Tuning an antibody against a rhodanese-like protein

The starting design is an antibody Fv whose heavy and light chains both rest on a loop-rich face of the target, thiosulfate sulfurtransferase/rhodanese-like domain-containing protein 1 (isoform X1) from Galeopterus variegatus.

Target sequence: MAAVPPVPLPLKALVPPPSAPTVSLPELRSLLASGRARLFDVRSREEAAAGTIPGALNIPVSELESALQMEPAAFKALYSAEKPEPEDENLVFFCQMGKRGFQATQLAQGLGYTGARNYTGAYREWFEKEG

Starting design: VH: QVQLQQSDAELVKPGASVKISCKASGYTFTKYLMHWVKQKPEQGLEWIGYIRPSYGKAKYNEKFKGKATLTADKSSSTAYMQLNSLTSEDSAVYFCKMQYVEYWGQGTTLTVSS VL: DIVMTQSQKFMSTSLGNRVSVTCKASQNVFNFFAWFQQKPGQSPKTLIYSISYRASGVPDRFTGSGSGTDFTLTINNVQSEDLAEYFCQQHRGGRLTFGGGTKLEIK

Computed backbone of the complex, before any changes:
């Protein structure tokens, strides 16, 4: 007999926002120039190793929920960066084409990070226009 | 079914401390922020702060730093707010509140009277 | 902090009427905005979240609208059970601020 853990009750009142706030490439440039954004590359480690947006921290989307729930010291040990706080603004998530970035933004907002934003142009746009 | 069950009303004397509890059920307690809110008649609602129960870090409205201390006990799925050095200005109804818009506790009335 | 202003402290209406409660934010709060109903002696209850989405169990005569800094809760066909106080809330940046409330009275 396999014991299946109880699934948490469906929490309709805990829905993530219906849409995630986005950031355009011009706005992203401005935020980076002023030091007001933190970038998170949620692609695989292999994708990020092949090139990423300068200054981005790679946290594969598969790890993000656990990463945002771990203690700050454990986060720093694993990712070599300070863990974001729920009050932080302009936590910008991106992936290759936009889908994983949207998923990451919703996930972060569901964990209380209302400053999470999706760079919808993603690495494809960045590479074409900045690279 | 999500429920936030708060401790009973308190009647205390000035200068005392009180600890209000908020027991969560029906969801994964450690996953979401727990906020605390003060309501006085005619004064509306004031945010006190939040705690992240997974590792106990709290953030406070500057107005309540030194007045309120937020803690959480993961094993009992219970959040706590301690209020120190009570005065009549602390008489209010206090709510725990899951995250941002989701669920409110039933409220705990605190009366500080000599 | 982001200041939430409800300029109407009291509103009086008759059964069946339409009323609108307004709320203004001192800066853009995007869709991190909600309306709560509080009946006398009770805790607040979520009516509307993310500007316009009704919480489970809220009658469709309650609607939310607005954007950015200006928000409206509209109650159509007011019923006697709508006697309550209505608060707006923003949660941009993880910090909560609330409007001062609007008390709805029924003549």
């Amino acid at each position: 007999m396999a014991a299946v853990p109880p699934v948490p009750l469906p929490l309709k009142a805990l829905v993530p926002p219906p849409s995630a706030p986005t950031v355009s490439l011009p706005e992203l440039r401005s935020l980076l120039a002023s030091g007001r954004a933190r970038l998170f590359d949620v692609r695989s480690r292999e994708e990020a190793a092949a090139g990423t947006i300068p200054g981005a921290l790679n946290i594969p989307v598969s790890e993000l929920e656990s990463a945002l729930q771990m203690e700050p010291a454990a986060f720093k040990a694993l990712y070599s960066a300070e863990k974001p706080e729920p009050e932080d603004e302009n936590l910008v998530f991106f992936c290759q084409m936009g889908k994983r970035g949207f998923q990451a933004t919703q996930l972060a907002q569901g964990l209380g990070y209302t400053g999470a934003r999706n760079y919808t142009g993603a690495y494809r746009e960045w590479f074409e226009k900045e690279g | 079914q999500v429920q936030l069950q708060q401790s009973d009303a308190e009647l205390v004397k000035p200068g005392a401390s009180v600890k209000i509890s908020c027991k969560a059920s029906g969801y994964t307690f450690t996953k979401y922020l727990m906020h605390w809110v003060k309501q006085k008649p005619e004064q509306g609602l004031e945010w006190i702060g939040y705690i992240r129960p997974s590792y106990g870090k709290a953030k406070y409205n500057e107005k309540f730093k030194g007045k309120a201390t937020l803690t959480a006990d993961k094993s009992s799925s219970t959040a706590y707010m301690q209020l120190n050095s009570l005065t009549s200005e602390d008489s209010a109804v206090y709510f725990c509140k899951m995250q941002y818009v989701e669920y409110w506790g039933q409220g705990t009335t605190l009366t500080v009277s000599s | 902090d982001i200041v939430m202003t409800q300029s109407q402290k009291f509103m009086s209406t008759s059964l069946g009427n339409r009323v609108s409660v307004t709320c203004k934010a001192s800066q853009n709060v995007f869709n991190f905005f909600a309306w709560f109903q509080q009946k006398p002696g009770q805790s607040p209850k979520t009516l509307i979240y993310s500007i316009s989405y009704r919480a489970s169990g809220v009658p469709d005569r309650f609607t939310g609208s607005g954007s950015g800094t200006d928000f409206t809760l509209t109650i159509n066909n007011v019923q006697s059970e709508d006697l309550a106080e209505y608060f707006c809330q923003q949660h941009r940046g993880g910090r909560l601020t609330f409007g001062g409330g609007t008390k709805l009275e029924i003549k």

Every structure here is predicted, and every outcome comes from scoring a modelled interface rather than from measurement. Numbering is sequential along each chain.

Heavy K31, K57 and K59 form salt bridges with target E65, E85 and E87, respectively, and light R92 pairs with target E89. Heavy R52, Q99 and Y100 hydrogen-bond to the target backbone from G110 to G112, while the backbones of light G93 and G94 bond to target T114. Each variant is compared with the parent sequence, the best design so far.

1. What does G to S at light position 94 do? The variant is superior by the score and becomes the parent sequence. Serine keeps the backbone bond to target T114, touches target P86 and bonds to the backbone of target G112, which heavy Y100 releases. A small side chain seems to fill space that glycine leaves empty.

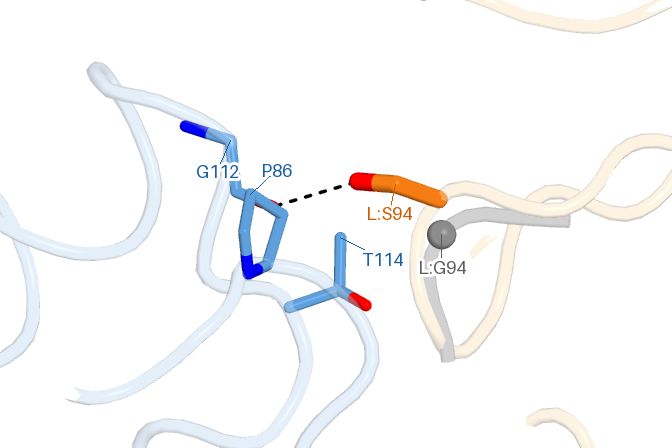
Light G to S at 94 beside target P86, G112 and T114, with the old side chain gray, the new one orange and target residues blue. Each close-up shows one of several predicted models, with close polar atoms joined by dashes; the text follows the consensus of the predictions, so the two can differ.

2. How about Y to R at heavy position 55 with F to Y at light position 32? By the score, this pair is far inferior. No reliable pose emerges. In the parent, heavy Y55 lies against target M70, E71 and P72, and light F32 against target P21, Q109 and T114. Disturbing either patch could be responsible.

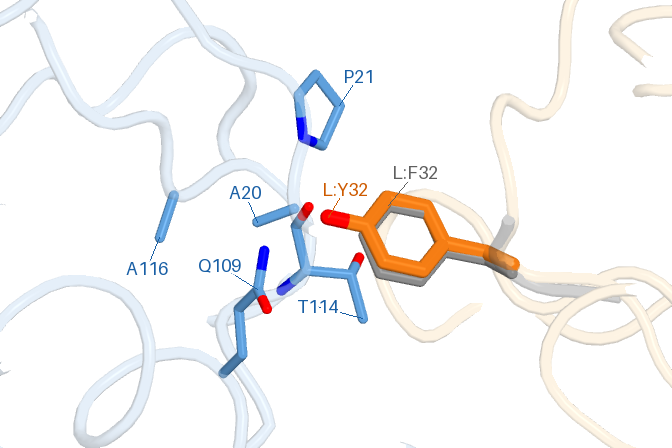
Light F to Y at 32, overlaid on the parent pose near target P21, Q109 and T114.

3. What follows from Y to S at heavy position 32 and S to R at heavy position 54? The result is far inferior by the score, and its placement is uncertain. The tyrosine only grazes target G110 in the parent, while the serine bonds to the backbone of target Q69. Arginine may be too bulky there, though neither swap is tested alone.

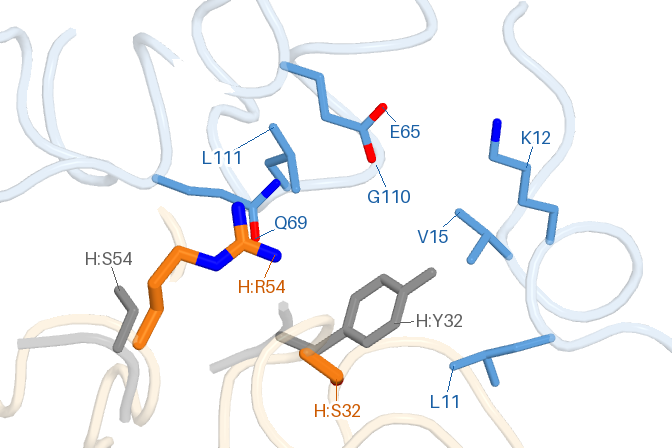
Heavy Y to S at 32 and S to R at 54, overlaid on the parent pose near target Q69 and G110.

4. How do Y to S at heavy position 50 and Y to F at heavy position 100 fare? They are inferior by the score. Serine gives up the contact with target P86, and phenylalanine sits on target G112 and T114 instead of V15 and P16. The light chain also loses contacts with target S19 and P21, so the cost may be spread out.

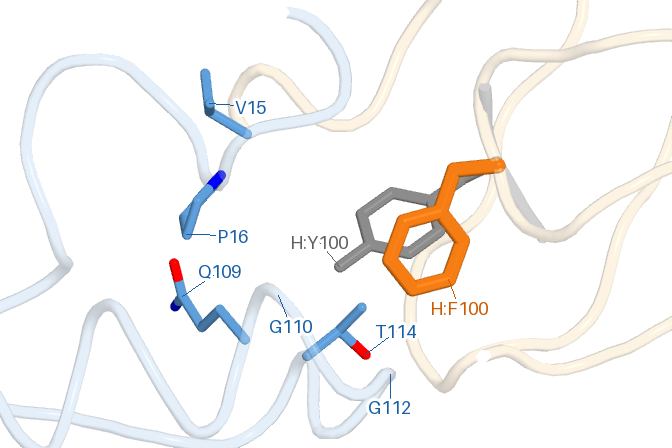
Heavy Y to F at 100 among target V15, P16, G112 and T114.

5. What about K to E at heavy position 31? This single swap is far inferior by the score and leaves no trustworthy pose. The lysine pairs with target E65 and touches target L111, so glutamate probably turns an attraction into a repulsion.

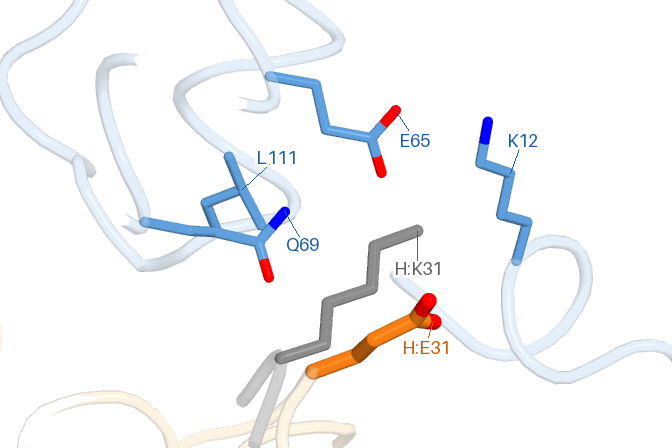
Heavy K to E at 31, overlaid on the parent pose near target E65 and L111.

6. What if Y to S at heavy position 50 comes with S to T at light position 50? The score rates this variant far inferior, and it cannot be placed with confidence. The parent residues touch target P86 and P17, respectively. Both variants lacking heavy Y50 fall behind, which suggests, without proving, that its ring matters.

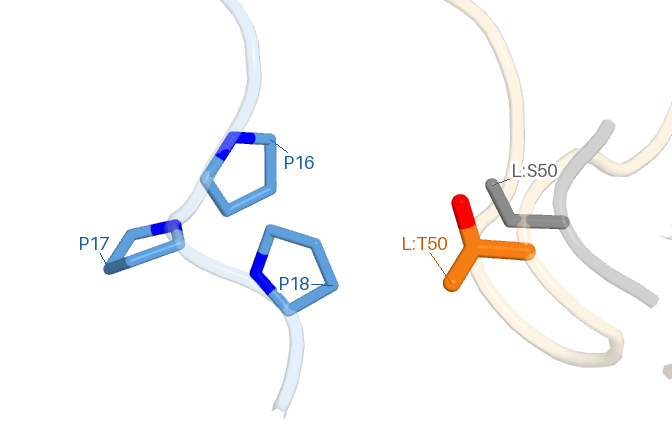
Light S to T at 50 beside target P16, P17 and P18.

7. Where do F to Y at light position 32 and R to T at light position 92 lead? They give a variant far inferior by the score, with an unresolved pose. Threonine cannot reproduce arginine's salt bridge to target E89, and tyrosine's hydroxyl may crowd the site around target P21 and Q109.

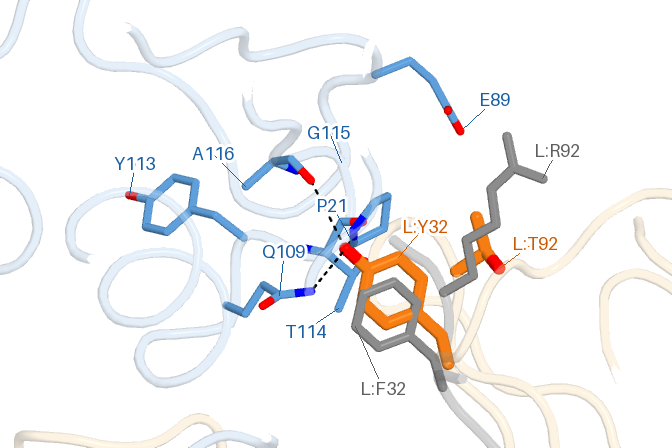
Light F to Y at 32 and R to T at 92 near target P21, E89 and Q109.

8. What comes of F to N at light position 32 with G to A at light position 93? This pair is superior by the score, and both swaps carry forward. Asparagine trades ring packing for hydrogen bonds to target S19 and Q109. Alanine keeps the backbone bond to target T114 and adds contact with target E87 and E89. The pose also shifts, so credit is hard to divide.

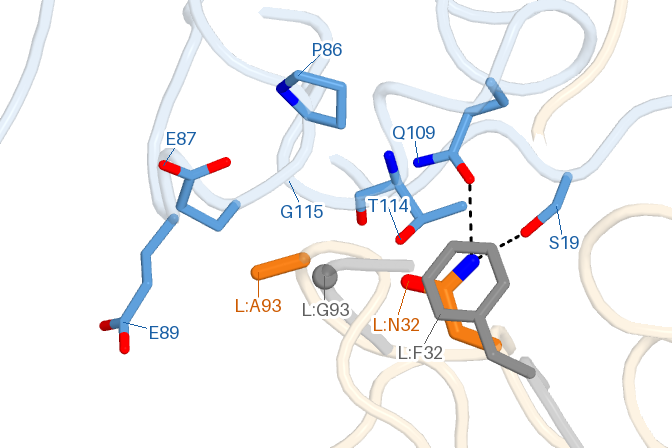
Light F to N at 32 and G to A at 93 with target S19, E87, E89 and Q109.

9. How does the design respond to Y to K at heavy position 55 and K to N at heavy position 59? It becomes far inferior by the score, with no dependable pose. Lysine replaces a ring that bonds to target K83, perhaps bringing like charges together. Asparagine, being neutral, cannot keep the salt bridge to target E87.

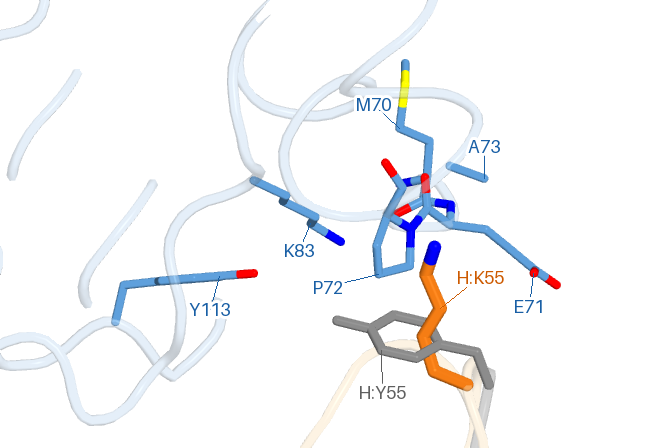
Heavy Y to K at 55, overlaid on the parent pose near target E71, P72 and K83.

10. And A to K at light position 93? The score marks it inferior. Lysine gains a salt bridge to target E89, but the pose moves, and light positions 93 and 94 lose their backbone bonds to target T114. Light S94 also lets go of target G112. The new contacts apparently do not repay those losses.

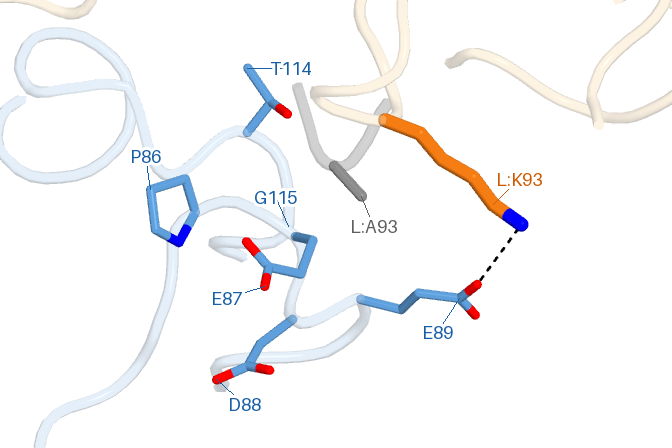
Light A to K at 93 near target E87, E89 and T114.

11. What happens with E to D at heavy position 102 and N to D at light position 32? The variant is far inferior by the score, and its position is unclear. The shorter heavy side chain may no longer reach target V15 and P16. On the light chain, aspartate lacks the hydrogen-bond donor that asparagine can offer target S19 or Q109.

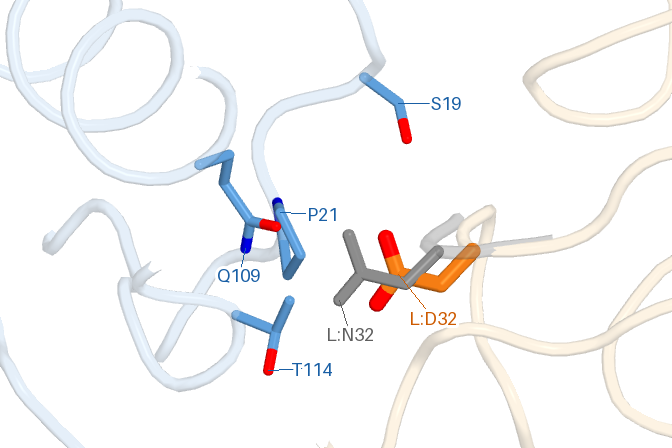
Light N to D at 32 beside target S19, P21 and Q109.

12. What does S to L at light position 94 bring? By the score, it is far inferior, and no convincing complex is predicted. Serine sits among target P86, G112 and T114. Leucine cannot make its side-chain hydrogen bonds and is probably too large for the space.

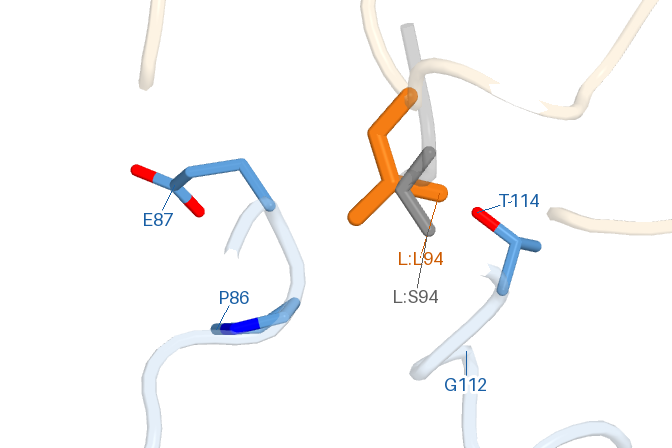
Light S to L at 94 among target P86, G112 and T114.

13. How about N to D at light position 31 with S to A at light position 94? This variant proves superior by the score and takes over as the parent sequence. Aspartate bonds to target S19, as asparagine does. Alanine keeps the contact with target P86 and the backbone bond to target T114, but drops serine's other hydrogen bonds. The contacts do not explain the gain.

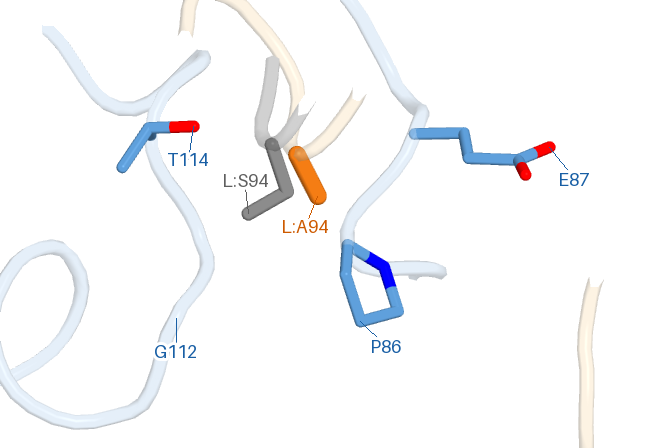
Light S to A at 94 beside target P86, G112 and T114.

14. What is the effect of R to H at heavy position 52 and Y to V at light position 49? Together they are far inferior by the score, leaving the pose in doubt. Histidine may be too short to match arginine's bond to the backbone of target L111. Valine removes a framework ring that rests on target P16.

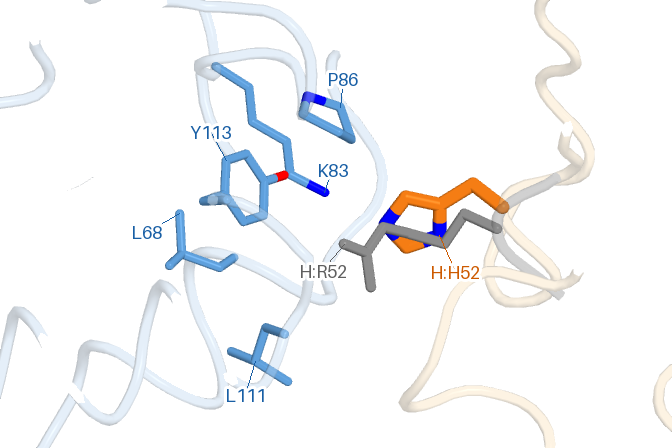
Heavy R to H at 52 near target K83, L111 and Y113.

15. How do Y to F at heavy position 27 and R to Y at heavy position 52 compare with the parent? The score finds them far inferior. Neither new ring holds a lasting contact, so the packing on target L14 and the bond to target L111 disappear. Heavy Y103 also leaves target L14, and heavy K57 loses its salt bridge to target E85, suggesting wider disruption.

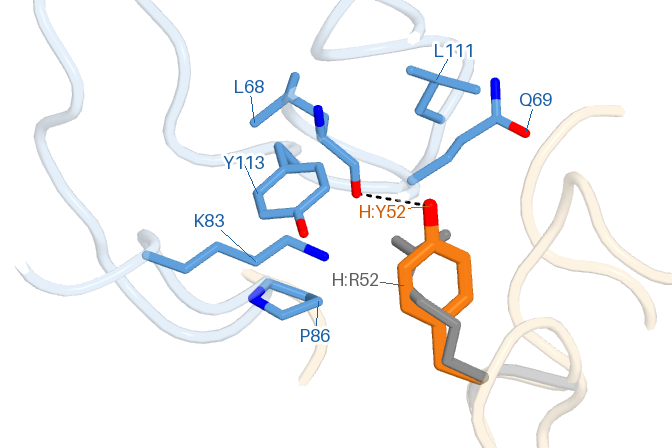
Heavy R to Y at 52 near target Q69, P86 and L111.

16. What results from Q to N at heavy position 99 with A to G at light position 94? The variant is inferior by the score. Asparagine preserves the bond to the backbone of target G110, while glycine loses contact with target P86, and light R92 loses a bond to the backbone of target E89. The missing methyl group is a plausible cause, though it is not isolated.

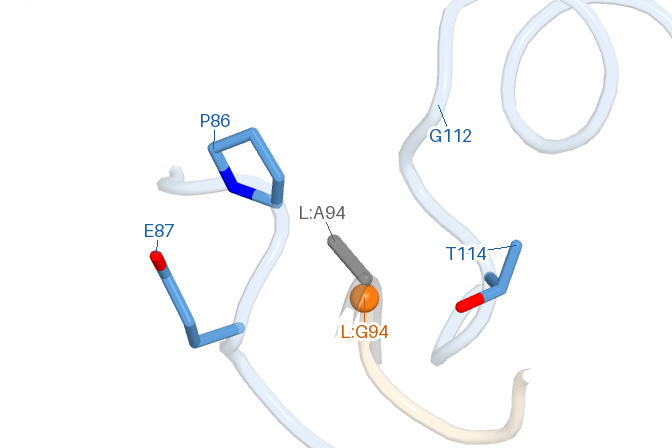
Light A to G at 94 beside target P86, G112 and T114.

The best design is variant 13, which is far superior to the start by the score and has a confidently predicted interface. Its heavy chain is unchanged, and its light chain carries N to D at position 31, F to N at 32, and G to A at both 93 and 94.

Final design: VH: QVQLQQSDAELVKPGASVKISCKASGYTFTKYLMHWVKQKPEQGLEWIGYIRPSYGKAKYNEKFKGKATLTADKSSSTAYMQLNSLTSEDSAVYFCKMQYVEYWGQGTTLTVSS VL: DIVMTQSQKFMSTSLGNRVSVTCKASQNVFDNFAWFQQKPGQSPKTLIYSISYRASGVPDRFTGSGSGTDFTLTINNVQSEDLAEYFCQQHRAARLTFGGGTKLEIK

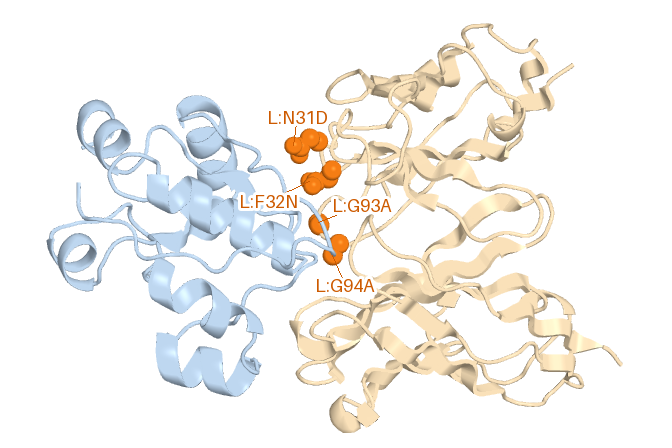
The final complex, with the target pale blue, the binder pale orange and side chains that differ from the start as orange spheres.

So what does this target want? On the light chain, the predictions favor small side chains at 93 and 94, which touch target P86, E87 and E89 while the backbone bonds to target T114. They also favor polar light D31 and N32 facing target S19 and Q109, although each arrives with a second swap.

On the heavy chain, the clearest preference is for positive K31 opposite target E65. Paired swaps also support keeping heavy R52 for the backbone of target L111, and the rings of heavy Y50 and Y55 for target P86 and P72. In the final model, heavy Y27, Y32, M98 and Y103 surround target L14, and heavy K57 pairs with target E85.

The predictions argue against an acid at heavy 31, lysine at light 93, and either bulky leucine or bare glycine at light 94. Less certainly, they disfavor rings at heavy 52 and tyrosine or aspartate at light 32.